An isoleucine near the C-terminus of the target, an ArsR family transcriptional regulator from Haloferacales, lies where both helices of a 65-residue minibinder meet its surface.

Target sequence: MSNPTTAQSDIGESLGHTLKDPAQSGILSVLIREAGYELNPSRICKQAGLDLETFYENIDELEESGLVQYTYIVGNGPVYEVDRSNLSSAIEALA

Starting binder: MSKAALEHAIKLLDPMIDFLSREASSFEEEGSESDEEIEERRRIKISISKLKRRKKKVKKELEKQ

Here is the predicted structure of the unmutated complex.
Amino acid sequence: MSNPTTAQSDIGESLGHTLKDPAQSGILSVLIREAGYELNPSRICKQAGLDLETFYENIDELEESGLVQYTYIVGNGPVYEVDRSNLSSAIEALA
Amino acid sequence: MSKAALEHAIKLLDPMIDFLSREASSFEEEGSESDEEIEERRRIKISISKLKRRKKKVKKELEKQ
Repeated sequence: MSNPTTAQSDIGESLGHTLKDPAQSGILSVLIREAGYELNPSRICKQAGLDLETFYENIDELEESGLVQYTYIVGNGPVYEVDRSNLSSAIEALA
Repeated sequence: MSKAALEHAIKLLDPMIDFLSREASSFEEEGSESDEEIEERRRIKISISKLKRRKKKVKKELEKQ
């Protein structure tokens, strides 16, 4: 077997990096407050105090870390939410 | 840590504490809890305590700015 599973990301380390980034911490804090709900970029930006350019510059890293996930709603575009399971794991690892 | 970094850490720590508090409270809804739910609630409360201590340290460092 020569095809290894993708190495597990250190999601606690990802959360630690997010704590130090102004835009990412803003986005993530909104999504954590709204855990259980999906929000579109406009609503996230309004609550986070960010413009859309900044949001789009930062959201891909959050999604790739596994802390945030999105669903594409045909006709409405993407909506985002925190991954509750990954968030819990990241906080436990961080703490 | 710079002042900006300390402020961003606090900005995220509060929602994290709130999130875990809500998770712990869901186990305390009316009705019985299983042994697994009791243990999970305990782990969550330990994490909350650790985050609160981290927040206090960050706030203390921010006051030096």

That isoleucine is Ile91. The binder's first helix runs past target Pro22, Ser29 and Ile32 toward Arg84, while its second lies beside the target's tail, Leu94 and Ala95. All structures and changes in binding described here are computed, and none has been confirmed by measurement. Each round mutates the parent, the best design so far, and only an improvement replaces it.

Round 1 makes M1Q/R54F. Binder Met1 has no steady contact, while Arg54, on the second helix, rests against target Leu94 and hydrogen-bonds to its backbone. The pair is predicted to be affinity-reducing. No reliable bound structure emerges. Losing the arginine's charge is a plausible cause, but the two mutations cannot be separated.

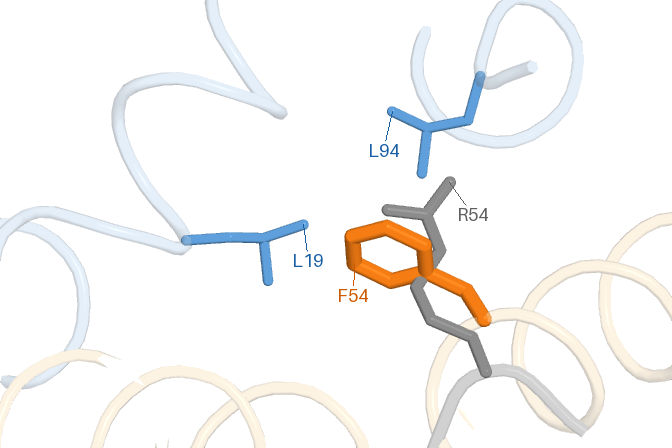
R54F beside target Leu19 and Leu94, with the old side chain in gray, the new one in orange and target residues in blue. Dashes in these pictures mark polar contacts in a single prediction; the text follows the consensus of the predictions, so the two can differ.

Round 2 makes K11T on the first helix, where the lysine grazes target Gly26 and Ser29. What K11T does to predicted binding is leave it about as is. Threonine still brushes Ser29, and small packing losses at binder Pro15 and Met16 carry no evident cost. The position appears peripheral.

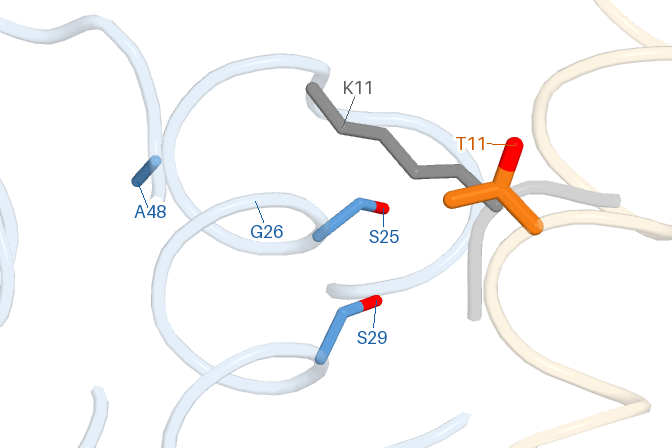
K11T with target Ser25, Gly26, Ser29 and Ala48.

Round 3 makes K11R/R43K. Binder Lys11 skims target Gly26 and Ser29, and Arg43, on the second helix, just reaches target Glu92. In this variant, the modelled bond with the target is about as strong as in the parent. Both replacements keep their charge and light contacts, with Arg11 also brushing target Ala48, so the target probably sees little difference.

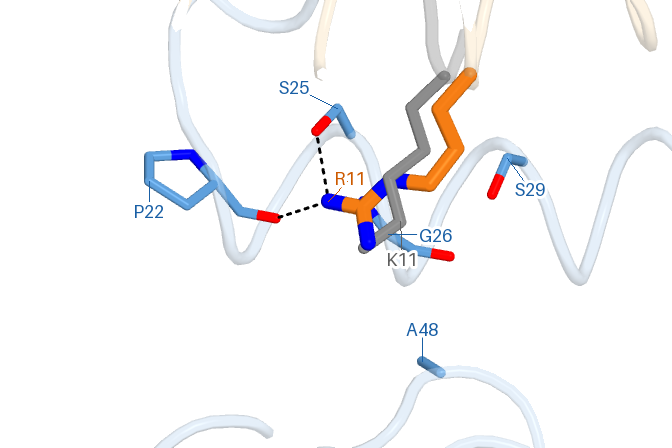
K11R near target Gly26, Ser29 and Ala48.

Round 4 makes L13I, at a first-helix leucine with no steady target contact. On a quick pass, the prediction seems binding-neutral. Isoleucine makes no lasting contact either, and presumably fills a similar hydrophobic role within the binder.

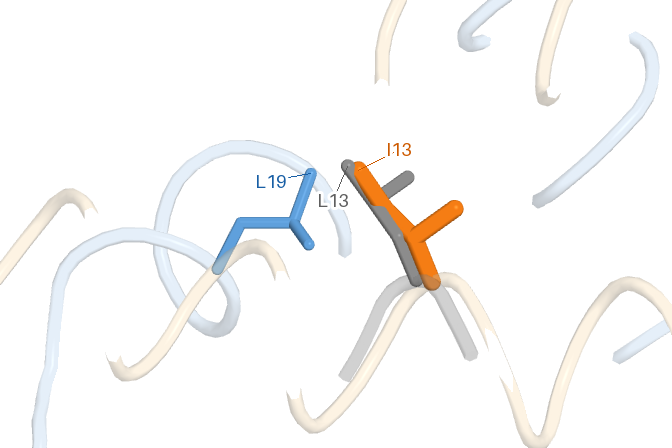
L13I near target Leu19.

Round 5 makes M16W on the first helix, where the methionine lies against target Leu15 and Ile91. The mutation is predicted to be strongly affinity-reducing. The binder can no longer be placed with confidence. A rigid indole is probably too bulky for the space that a flexible methionine occupies.

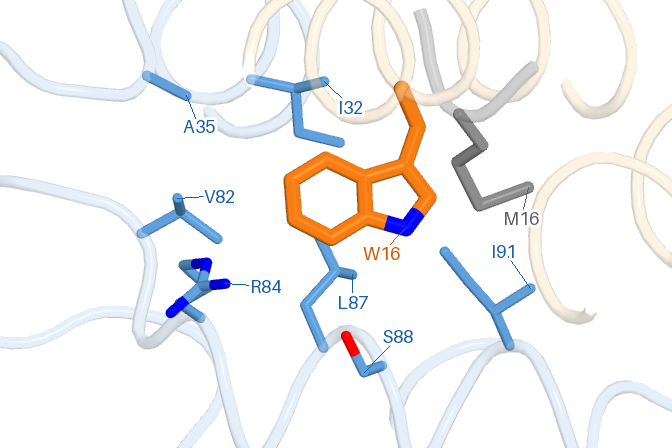
M16W among target Ile32, Arg84, Leu87 and Ile91.

Round 6 makes H8D, replacing a first-helix histidine that leans on target Pro22. What H8D does to computed binding is leave it roughly unchanged. Aspartate only grazes the proline, binder Met16 loses target Leu15, and binder Arg54 loses its hydrogen bond to the tail. The histidine ring apparently brings little net benefit.

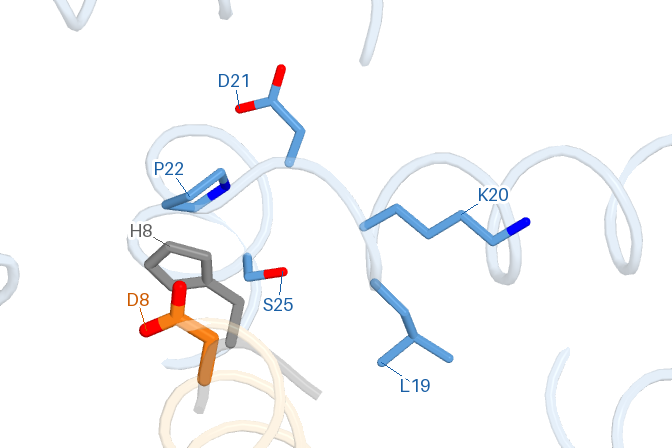
H8D beside target Lys20, Asp21, Pro22 and Ser25.

Round 7 makes R54K, at the arginine that contacts target Leu94 and bonds to its backbone. In this variant, predicted binding is about as strong as in the parent. Lysine gives up the hydrogen bond and scarcely reaches Leu94. A positive charge near the target's C-terminus may matter more than that particular bond.

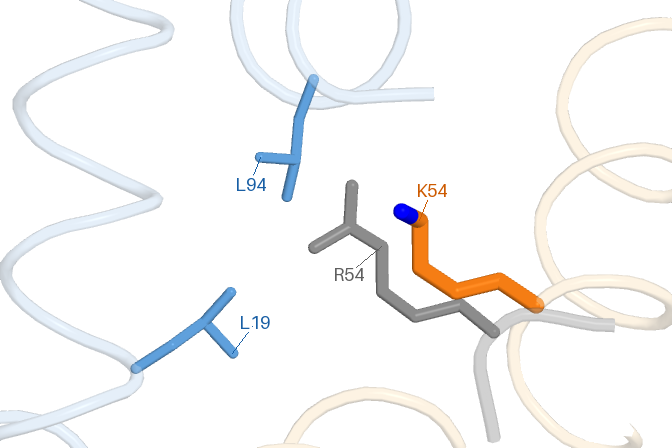
R54K with target Leu19 and Leu94.

Round 8 makes H8R/L13P. Binder His8 sits against target Pro22, and Leu13 has no steady partner on the target. The pair seems to hurt modelled binding. There is no trustworthy structure to inspect. Proline lacks the backbone NH that a helix needs and may distort the first helix, though the arginine could also contribute.

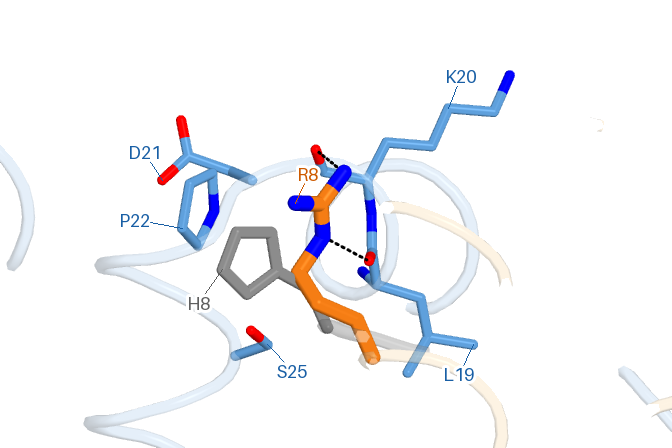
H8R near target Lys20, Asp21, Pro22 and Ser25.

Round 9 makes H8A, again at the histidine on target Pro22. The mutation is predicted to be strongly affinity-enhancing, and this variant becomes the parent. Alanine keeps the proline contact, and binder Met1 now meets target Lys20. Farther along, binder Arg22 loses its hydrogen bond to the backbone of target Ile32, and Glu23 its salt bridge with target Arg84. A small, helix-favoring side chain likely lets this end of the helix settle against the proline, an advantage that charged aspartate would not share.

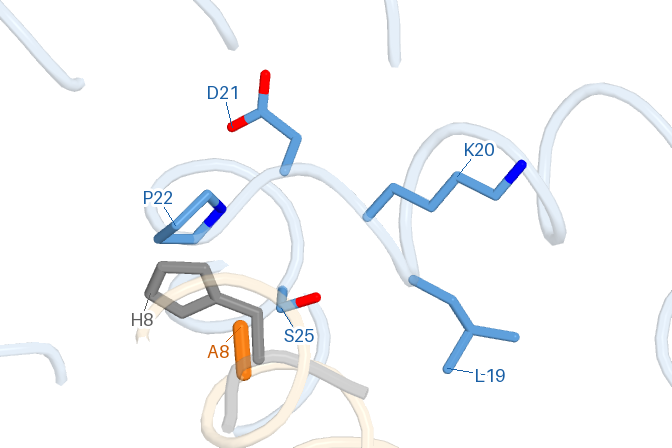
H8A beside target Leu19, Lys20, Pro22 and Ser25.

Round 10 makes A8G/L12I. Binder Ala8 touches target Pro22, and Leu12, a turn along, nestles among target Leu19, Ser25, Leu28 and Ser29. What the pair does to expected binding is weaken it. Glycine loses the proline, while isoleucine trades Ser25 and Leu28 for target Ile32. The salt bridge from binder Glu23 returns without rescuing the design. Either poorer packing or a less stable helix could be responsible, and neither mutation is tested alone.

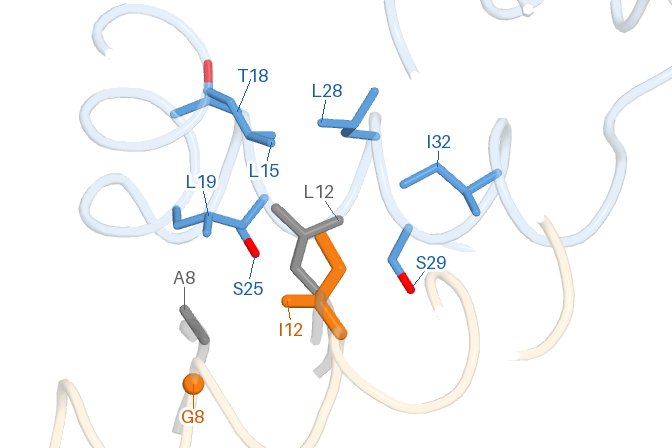
A8G/L12I with target Leu19, Ser25, Leu28, Ser29 and Ile32.

Round 11 makes M16L/F19W on the first helix. Binder Met16 contacts target Leu15 and Ile91, and Phe19 covers target Ile32, Arg84 and Leu87. In this variant, the computed bond with the target is stronger than in the parent, and both mutations are carried forward. Leucine fits against Ile32, Leu87 and Ile91, and tryptophan spans target Arg84, Leu87, Ser88 and Ile91. On the second helix, binder Lys50 gains hydrogen bonds to the target backbone at Ile91, Glu92 and Leu94. Together the mutations may fill the hydrophobic patch better and reseat the second helix.

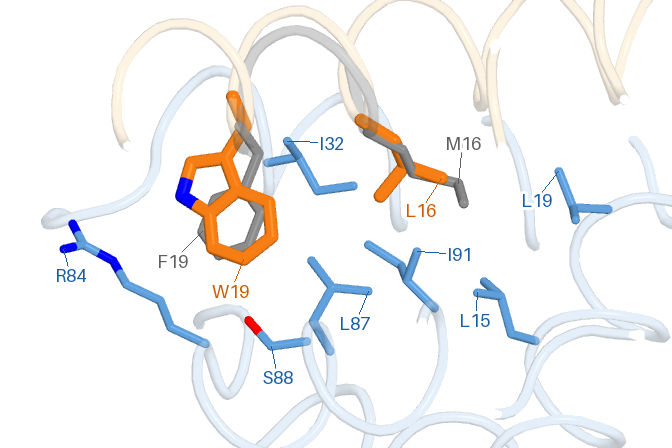
M16L/F19W among target Ile32, Arg84, Leu87, Ser88 and Ile91.

Round 12 makes R54Q. In this parent the arginine lies across target Leu19 and Leu94 and hydrogen-bonds to the backbone of Ala95. On a quick pass, R54Q seems to hurt predicted binding. Glutamine holds no steady contact, and binder Trp19 loses target Ser88. Since lysine is tolerated in an earlier parent, the missing charge or shorter reach is the likely cause.

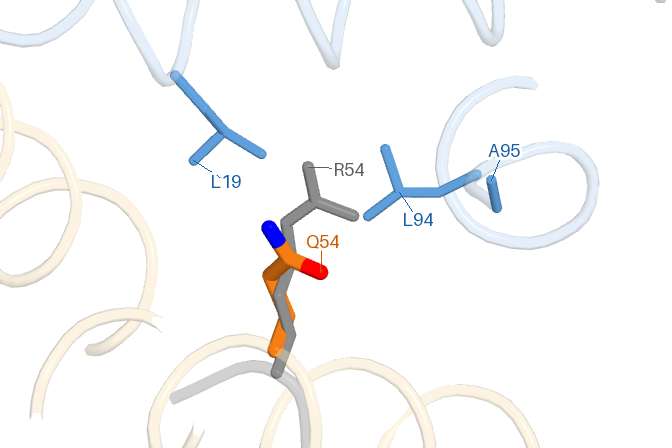
R54Q near target Leu19, Leu94 and Ala95.

Round 13 makes L12H, at the leucine surrounded by target Leu19, Ser25, Leu28 and Ser29. The mutation is predicted to be sharply affinity-reducing. Histidine hydrogen-bonds to Ser25 and touches target Gly26 and Ser29, but leaves both leucines. Binder Ala9 and Arg54 also lose target Leu19. The new polar bond seems a poor exchange for buried hydrophobic surface.

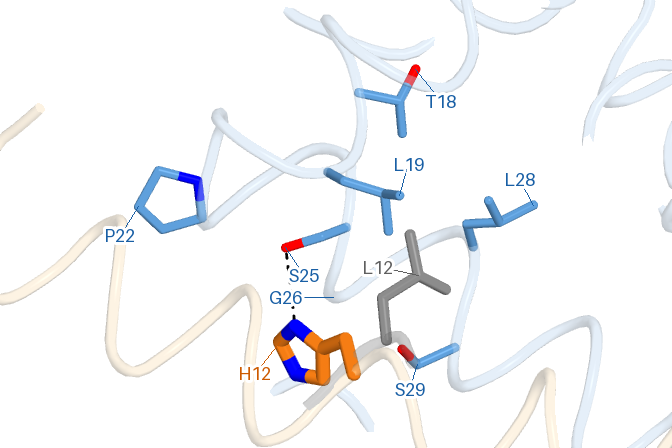
L12H among target Leu19, Ser25, Gly26, Leu28 and Ser29.

Round 14 makes L51I on the second helix, where the leucine touches target Ile91. What L51I does to modelled binding is leave it much the same. Isoleucine keeps that contact, suggesting that this spot accepts either branching pattern.

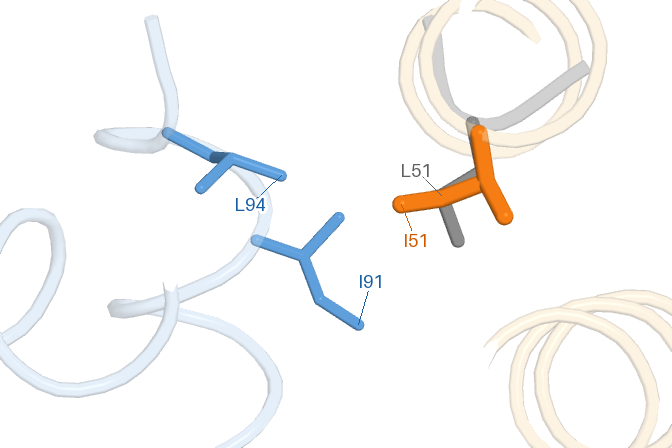
L51I beside target Ile91 and Leu94.

Round 15 makes A5M/K50L. Binder Ala5, early in the first helix, touches target Lys20. Binder Lys50 rests on target Leu94 and bonds to the backbone of Ile91, Glu92 and Leu94. In this variant, predicted binding is far weaker than in the parent. Methionine retains Lys20, whereas leucine merely brushes Leu94 and Ala95, and its side chain cannot donate hydrogen bonds. Those lost bonds are the likelier cause, although A5M cannot be cleared.

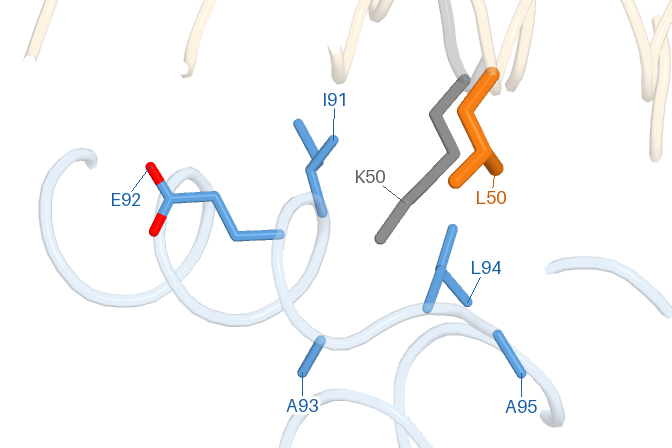
K50L beside target Ile91, Glu92, Leu94 and Ala95.

Round 16 makes K50H alone, at the same backbone-bonding lysine. It seems to hurt computed binding severely. Histidine lies against target Ala95 without the lysine's hydrogen bonds, and binder Arg54 loses its own bond to Ala95. Lysine probably caps the exposed carbonyls where the target's last helix ends, a job for which histidine is too short and usually uncharged.

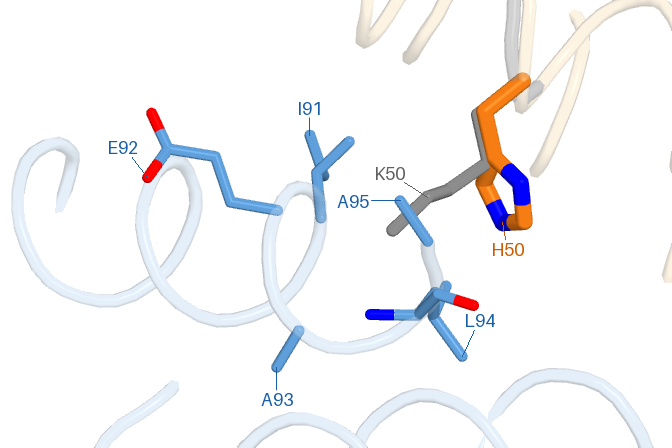
K50H beside target Ile91, Glu92, Leu94 and Ala95.

Round 17 makes P15E, in the middle of the first helix, where the proline contacts target Ser29, Ile32 and Arg33. The mutation is predicted to be affinity-enhancing and joins the parent. Glutamate keeps those contacts and adds a salt bridge to Arg33, while the backbone hydrogen bond to Ser29 shifts from binder Lys11 to Leu12. Both the charge pairing and the removal of a helix-straining proline may contribute.

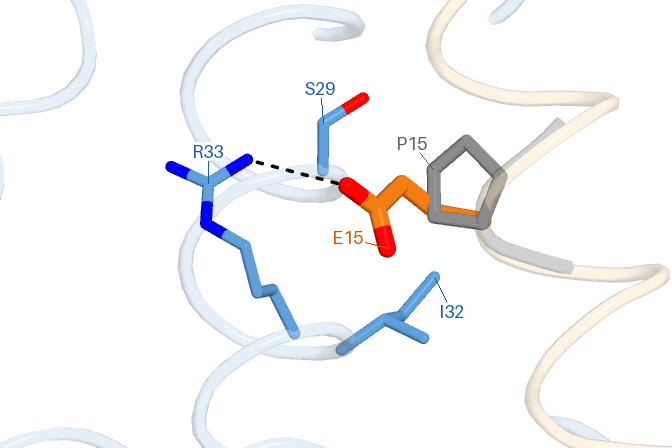
P15E with target Ser29, Ile32 and Arg33.

Round 18 makes W19F/K59E. Binder Trp19 spreads over target Ile32, Arg84, Leu87, Ser88 and Ile91, while Lys59, on the second helix, has no steady contact. What the pair does to predicted binding is leave it about as is, so the parent stays. Phenylalanine keeps Arg84, Leu87 and Ile91, binder Leu16 picks up target Leu15, and binder Glu23 hydrogen-bonds to Ser88. Either aromatic may serve, although K59E could mask a difference.

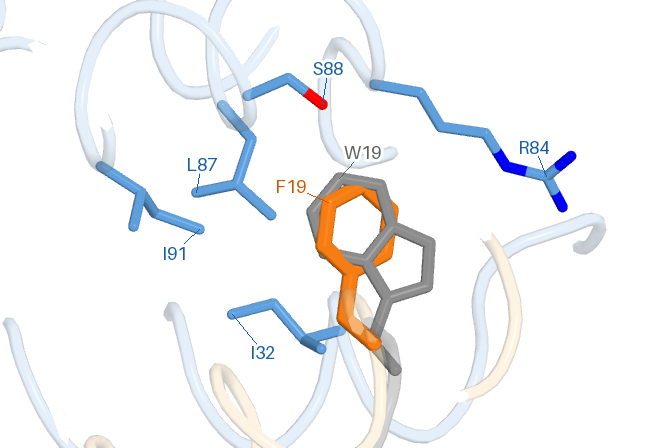
W19F among target Ile32, Arg84, Leu87, Ser88 and Ile91.

The best design overall carries H8A/P15E/M16L/F19W. It has a confidently modelled interface and is predicted to bind far better than the start.

Final binder: MSKAALEAAIKLLDELIDWLSREASSFEEEGSESDEEIEERRRIKISISKLKRRKKKVKKELEKQ

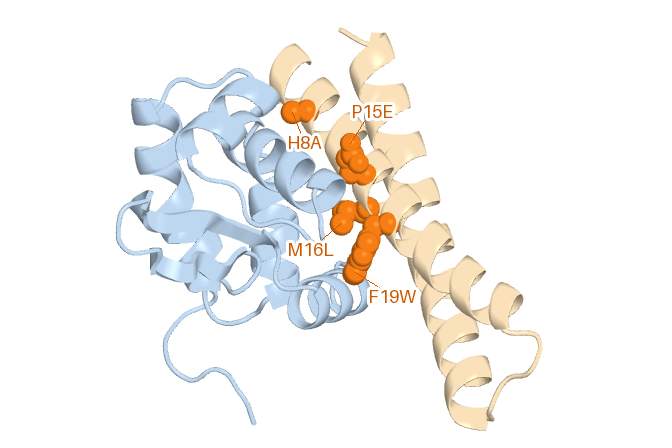
The whole final complex, with the target in pale blue, the binder in pale orange and the side chains of H8A/P15E/M16L/F19W as orange spheres.

For this target, the predictions favor a hydrophobic face on the binder's first helix. That means leucine at position 12 against target Leu19 and Leu28, a moderate-sized aliphatic residue at 16 against target Ile32, Leu87 and Ile91, and an aromatic at 19 over target Arg84, Leu87 and Ile91. Alongside these, they favor alanine at 8 facing target Pro22 and glutamate at 15 facing target Arg33. On the second helix, they favor lysine at 50 to bond with the target's C-terminal backbone, leucine or isoleucine at 51, and a long, positively charged side chain at 54. Binder positions 11, 13 and 43 tolerate the modest swaps made in the starting design.

The clearest things to avoid in the binder are tryptophan at 16, histidine at 12 and loss of the lysine at 50, followed by glutamine at 54. Glycine at 8, isoleucine at 12, proline at 13 and phenylalanine at 54 are also suspect, though each is predicted to weaken binding only as part of a pair.